# Designing a minibinder for Ruminobacter endonuclease YncB

The target is endonuclease YncB from Ruminobacter, a member of the thermonuclease family.

Target sequence: MKIEKYIAVVCASFFLFFTQAEARPTEHNRYVTCVVTAVLNGNLFHCVDSKDQKHLIKMADIEAPELGQPYGPEAKEYLKDLIYDDKISVKIKGNRDGAILGELYHKKQNANREMIRKGLAWSDRNNKDSMYLRLERDAHSNGTGLWSDHDAVYPAVFREKNPTDIDALIENEATENTETAASNDKKTE

Starting binder sequence: MEMTYEELKAEFQAALANNKDLLSEEERQQMWDWFQQADDNDERMTLLFMLEFDVSDKEYEAAQAA

Predicted complex (target, then binder):
Amino acid sequence: MKIEKYIAVVCASFFLFFTQAEARPTEHNRYVTCVVTAVLNGNLFHCVDSKDQKHLIKMADIEAPELGQPYGPEAKEYLKDLIYDDKISVKIKGNRDGAILGELYHKKQNANREMIRKGLAWSDRNNKDSMYLRLERDAHSNGTGLWSDHDAVYPAVFREKNPTDIDALIENEATENTETAASNDKKTE
Amino acid sequence: MEMTYEELKAEFQAALANNKDLLSEEERQQMWDWFQQADDNDERMTLLFMLEFDVSDKEYEAAQAA
């Protein structure tokens, strides 16, 4: 068995990497790891990275219902159960209005796809990703979550008369977390 | 069943090498940089999943174009 051929291939790859060492990163390939500190709705959350920088993340390529819509609270709670107080990896897909548009990876799952699979989010209207569209079609065919409601309204349409108020979402989540903490403080010594 | 750093490194490098037809050199270098900067094996395992999802998506897209 000759390992010389394999070694030569590996060395050639390393030379290419060395010549690209000064290349600047592309926006499409960046990611951030962070600990989730608040889940604001089924699309939107805060996290803090290892440099203590706070990030507002909007889940890319999906549209979860707003809290005032049917399945809005359910979408928020499902996302919170998946990621709250945990370390996640966020593949950065873009930025909009101070939020990172992110695809979430946690515990061997793509959380954005799980939201679709559970019928707790639509695929974004402009999303051409055939995997997201297939998962949405499957959820729709099975009457899962949102798809059990024939009157479900796409969130962008709902937002035309009910704009998302991020400051209100933050205040509401802080109140919920404070009430939870107060309830847990009844421990005896 | 937990993989060691050396096992994760080998799997990640193999996945990059085996998918040169689907991932550009820039994409492969960026993902390797992320792997090297990862803080623990849970993050490295998550990066391997991210790589696998990217490859699977590109395979599906290529099959649809054919």

Every structure and binding outcome described here comes from computation rather than measurement.

## The binder's third helix

The binder's Phe53 rests against the target's Tyr105, Asn110 and Arg113. So if I introduce Phe53Val, does predicted binding go down?

No, it goes up, and this variant becomes the parent sequence, on which further mutations are made. Val53 keeps only the contact with Tyr105. Since the design improves while touching less, a bulky aromatic ring may be a poor fit for this partly polar site.

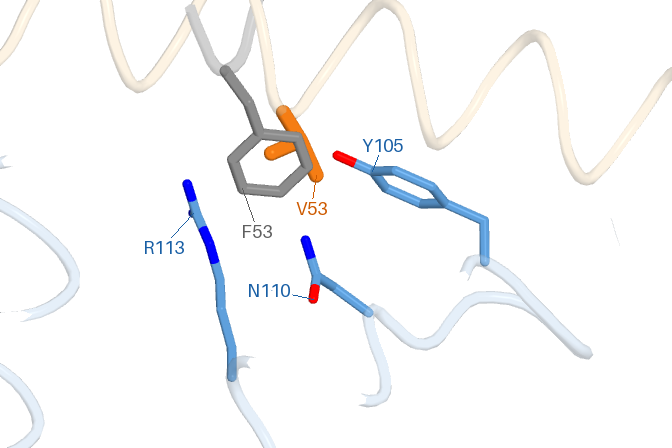
Phe53Val, with the old side chain in gray, the new one in orange, and the target's Tyr105, Asn110 and Arg113 in blue. Throughout, dashed lines are the polar contacts of just the one model drawn; a bond that most other predictions lack is treated as absent in the text.

Near the binder's C-terminus, Gln64 makes no lasting contact with the target. Is Gln64Leu likely to strengthen binding?

No, it is predicted to weaken it greatly, and the parent sequence stays. The variant cannot be placed reliably on the target, so contacts offer no explanation.

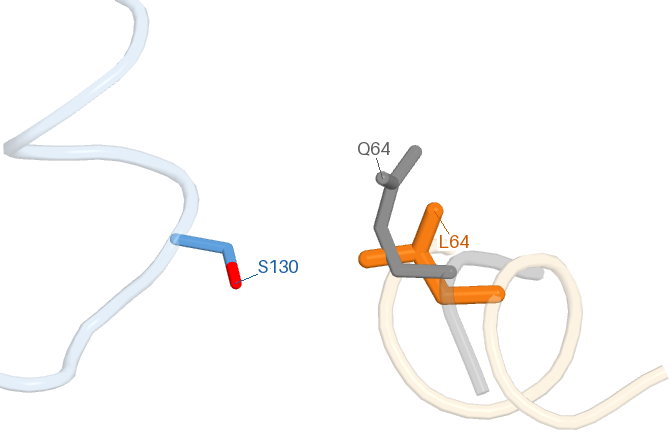
Gln64Leu overlaid on the earlier design's pose, with the target's Ser130.

The binder's Leu47 lies against the target's Tyr31. Evaluate Leu47Ile: better binder, worse binder, or equivalent?

About equivalent in the prediction, so Leu47 stays. Isoleucine still meets Tyr31, suggesting that either hydrophobic side chain can cover the ring. The binder's Glu61 also stops sitting near the like-charged Asp129 of the target, with no evident benefit.

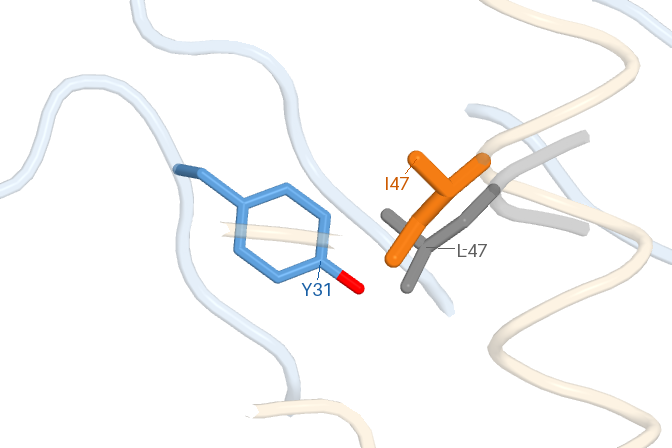
Leu47Ile with the target's Tyr31.

Next door, the binder's Thr46 touches the target's Tyr105. Could you tell me whether Thr46His improves the affinity of this binder for the target?

No, predicted affinity drops sharply, and Thr46 is kept. No dependable bound arrangement emerges. Histidine's ring may be too large for a space that accommodates threonine.

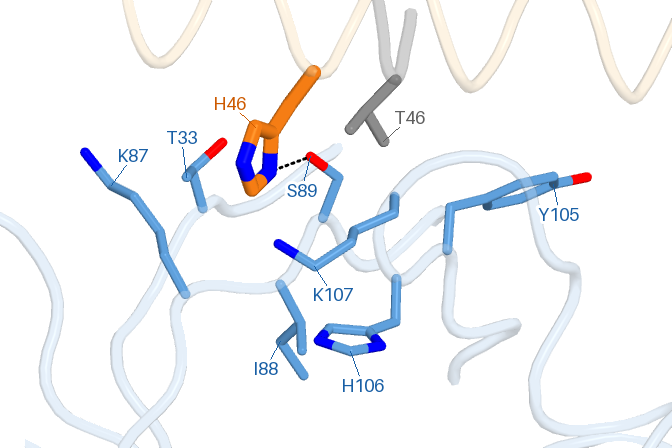
Thr46His with target residues including Thr33, Ser89 and Tyr105.

## The binder's second helix

The binder's Asp33 has no regular partner on the target. So if I introduce Asp33Glu, does predicted binding go down?

No, it holds roughly steady, and the parent sequence is unchanged. Glu33 finds no partner either. Keeping the charge while slightly lengthening the side chain probably changes little that the target encounters.

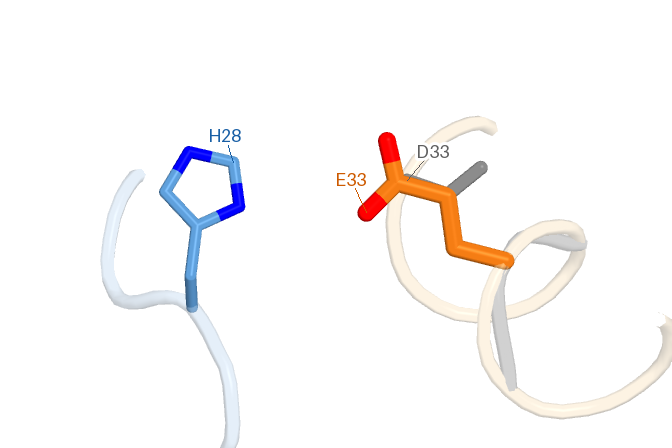
Asp33Glu with the target's His28, the old binder overlaid on the new pose.

The binder's Trp34 leans on the target's Arg30 and Tyr31. Is Trp34Glu likely to strengthen binding?

No, modelled binding is much weaker, so Trp34 remains. Glu34 touches Arg30 and forms a salt bridge with it, but loses Tyr31. The binder shifts, and its Asp54 also pairs with Arg30, while its Glu43, Thr46 and Phe49 lose their respective links to the target's Lys87, Tyr105 and Gln109. The new charge pairs apparently cannot replace a broad indole ring that helps hold the binder in position.

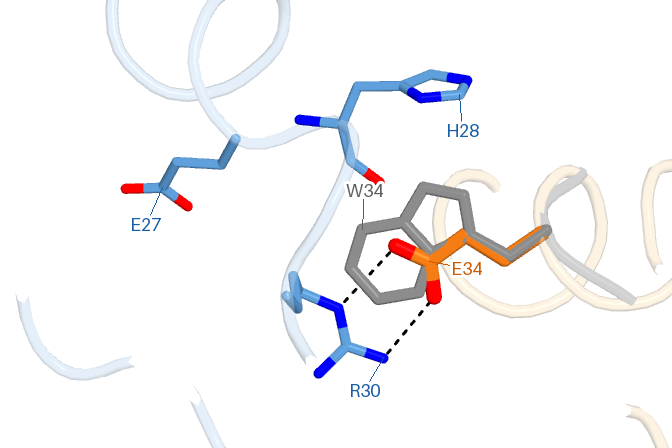
Trp34Glu with the target's Glu27, His28 and Arg30, the old binder overlaid on the new pose.

Earlier in this helix, the binder's own Glu27 does not consistently touch the target. Evaluate Glu27Tyr: better binder, worse binder, or equivalent?

A far worse binder by prediction, and it is set aside. The complex has no trustworthy geometry, and there is no lost contact at this position to explain why.

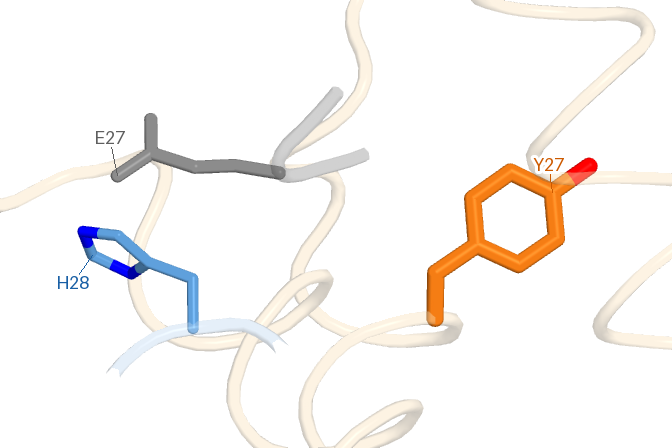
The binder's Glu27Tyr overlaid on the earlier design's pose, with the target's His28.

## The two ends of the third helix

The binder's Glu43 hydrogen-bonds to the target's Tyr31, touches Thr33 and forms a salt bridge with Lys87. I'd be much obliged if you could tell me whether Glu43Trp improves affinity.

No, computed affinity falls steeply, and Glu43 stays. The variant finds no convincing seat on the target. Tryptophan removes the negative charge and adds considerable bulk, and either change could be responsible.

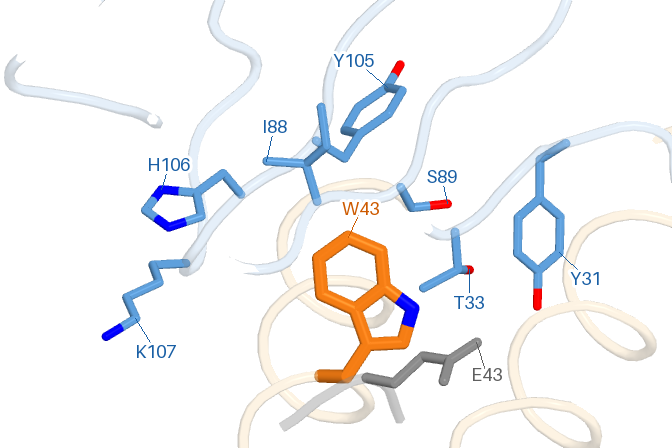
Glu43Trp with target residues including Tyr31, Thr33 and Tyr105.

Neither Ser56 nor Gln64 of the binder stays in contact with the target. So if I introduce Ser56Gly/Gln64Leu, does predicted binding go down?

No, it goes up, and both mutations enter the parent sequence. Gly56 has no stable partner, and Leu64 only grazes the target's Ser130. The binder's Glu43 gains packing against the target's Tyr31 but loses its salt bridge to Lys87, and the binder's Glu61 is no longer near the target's Asp129.

These contacts do not clearly explain the gain. Gln64Leu alone does great harm on the same background, so Gly56 changes how the leucine is tolerated, but the effect of Ser56Gly by itself is untested.

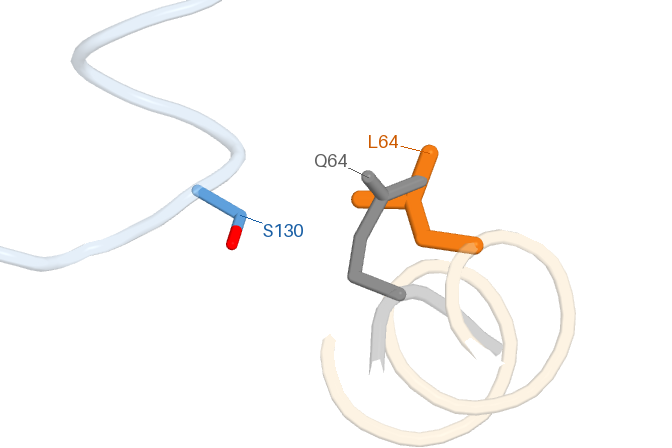
Gln64Leu with the target's Ser130.

The binder's Glu43 now sits against the target's Tyr31 and Thr33, still hydrogen-bonded to the tyrosine. Is Glu43Phe likely to strengthen binding?

No, it is expected to weaken it severely, and the mutation is dropped. The binder repositions, with Phe43 meeting the target's Pro25 and His28. The binder's Trp34 loses the target's Arg30, and its Leu47 loses the target's Tyr31. Glutamate's directional hydrogen bond may help keep the surfaces aligned in a way that a nonpolar ring cannot.

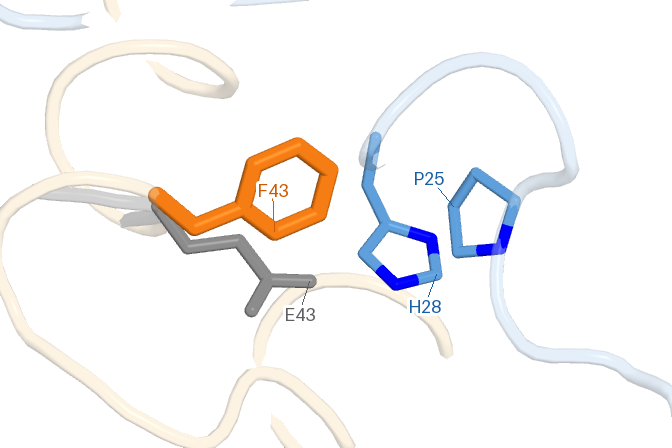
Glu43Phe with the target's Pro25 and His28, the old binder overlaid on the new pose.

## Around the target's Arg113 and Ser130

The binder's Val53 touches only the target's Tyr105. Evaluate Val53Glu: better binder, worse binder, or equivalent?

A better binder in the prediction, and the new parent sequence. Glu53 fits against the target's Tyr105, Asn110 and Arg113, hydrogen-bonding to the first two and forming a salt bridge with the third. The binder's Glu43 also regains its bridge to the target's Lys87. A flexible carboxylate side chain probably suits this cluster of hydrogen-bond donors well enough to outweigh the nearby negative charge of the target's Glu103.

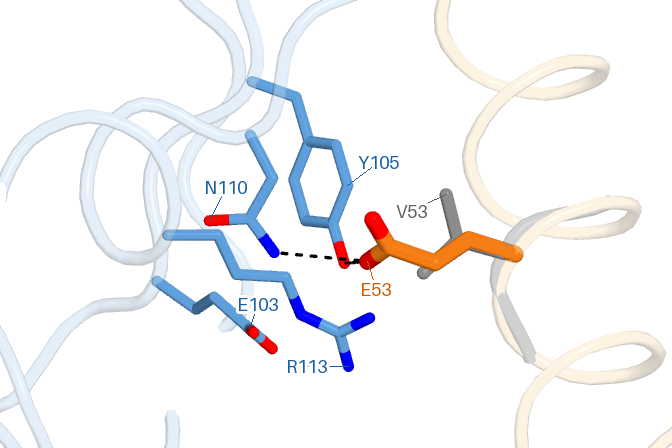
Val53Glu with the target's Glu103, Tyr105, Asn110 and Arg113.

In a binder loop, Asp39 now just brushes the target's Lys87, while the binder's Leu64 skims the target's Ser130. Would you kindly tell me whether Asp39Val/Leu64Lys improves affinity?

No, predicted affinity drops, and neither mutation is kept. Val39 makes only glancing contact with Lys87, and Lys64 gains a hydrogen bond to Ser130. Removing an acid near a lysine may cost more than that bond returns, but the two mutations cannot be judged separately.

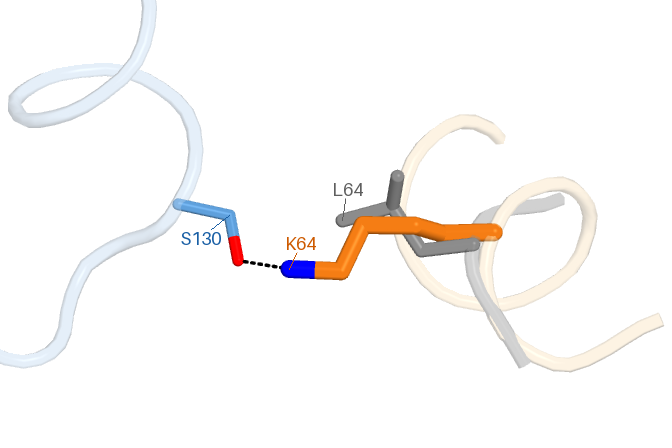
Leu64Lys with the target's Ser130.

The binder's Glu53 has hydrogen bonds to the target's Tyr105 and Asn110 and a salt bridge to Arg113, but lies near the acidic Glu103. So if I introduce Glu53Tyr, does predicted binding go down?

Yes, it drops a long way, so Glu53 stays. Tyr53 contacts the target's Tyr105, Gln109, Asn110 and Arg113 and hydrogen-bonds to the backbone of Lys108 and Asn110. However, the salt bridge is gone, and the binder's Phe49 trades the target's Tyr105 and Gln109 for Lys107. The lost charge and a ring that disturbs neighboring packing are plausible causes, consistent with the earlier benefit of removing phenylalanine.

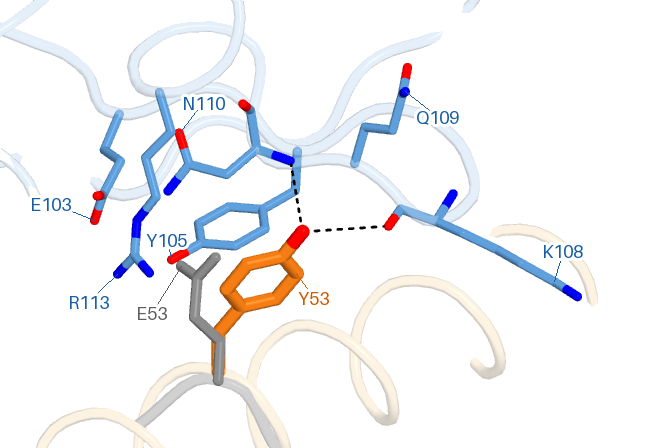
Glu53Tyr with target residues including Tyr105, Lys108, Asn110 and Arg113.

## The target's strands and adjoining loop

The binder's Glu43 lies against the target's Tyr31 and Thr33, with a hydrogen bond to Tyr31 and a salt bridge to Lys87. Is Glu43Leu likely to strengthen binding?

No, it is predicted to weaken it, and the parent sequence stands. Leu43 retains only Thr33. Because leucine is fairly close to glutamate in size, this suggests that the polar interactions matter, beyond any crowding by the aromatic replacements.

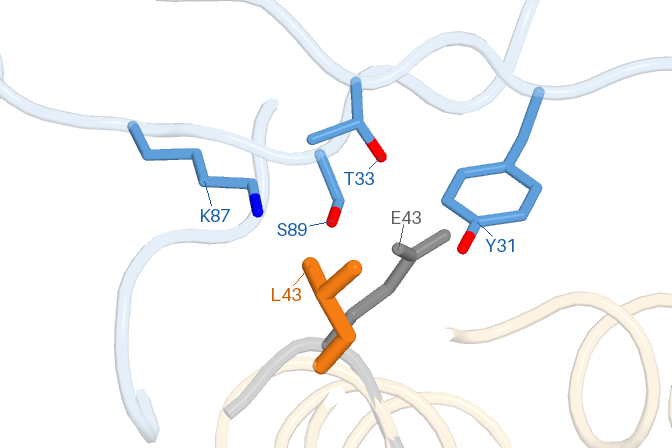
Glu43Leu with the target's Tyr31, Thr33, Lys87 and Ser89.

The binder's Phe49 nestles against the target's Tyr105, Lys108 and Gln109. Evaluate Phe49Asp: better binder, worse binder, or equivalent?

A much worse binder as modelled, so Phe49 is retained. Asp49 touches only Lys108, without forming a salt bridge. This patch seems to reward a broad nonpolar surface, and a nearby lysine does not necessarily call for an acid.

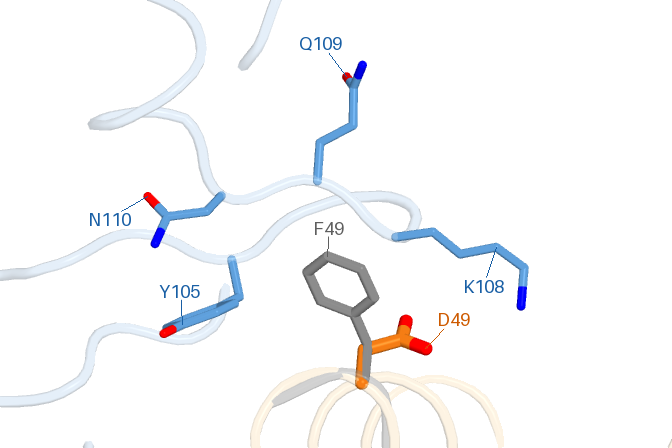
Phe49Asp with the target's Tyr105, Lys108, Gln109 and Asn110.

## The interface as a whole

The best design carries Phe53Glu/Ser56Gly/Gln64Leu. It is predicted to bind far better than the starting binder, with a confidently modelled interface.

Final binder sequence: MEMTYEELKAEFQAALANNKDLLSEEERQQMWDWFQQADDNDERMTLLFMLEEDVGDKEYEAALAA

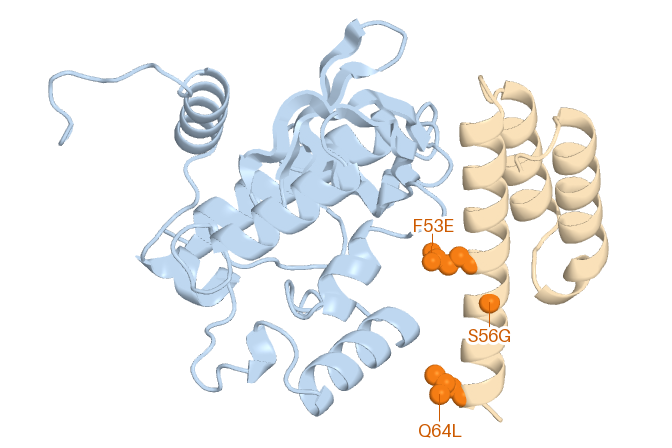
The final complex, with the target in pale blue, the binder in pale orange, and side chains that differ from the start as orange spheres.

The predictions favor a binder that covers the target's two tyrosines, Tyr31 and Tyr105, with mostly nonpolar side chains. On the binder, aromatic Trp34 and either leucine or isoleucine at position 47 serve Tyr31, while compact Thr46, aromatic Phe49 and Met50 serve Tyr105.

Around that packing, they favor well-placed acids. The binder's Glu43 engages the target's Tyr31 and Lys87, and its Glu53 engages the target's Tyr105, Asn110 and Arg113. The binder's Asp40, Asp54 and Asp57 pair with the target's Lys87, Lys91 and Arg113 respectively, and its Tyr60 covers the target's Ser130, Met131 and Arg134, although these binder positions, like Met50, are untested by mutation.

The predictions argue against aromatic rings at binder positions 43 and 53, leucine at 43, histidine at 46, tyrosine at 27, and acids in place of Trp34 or Phe49. They favor Leu64 only in the company of Gly56, so those two are best carried forward together.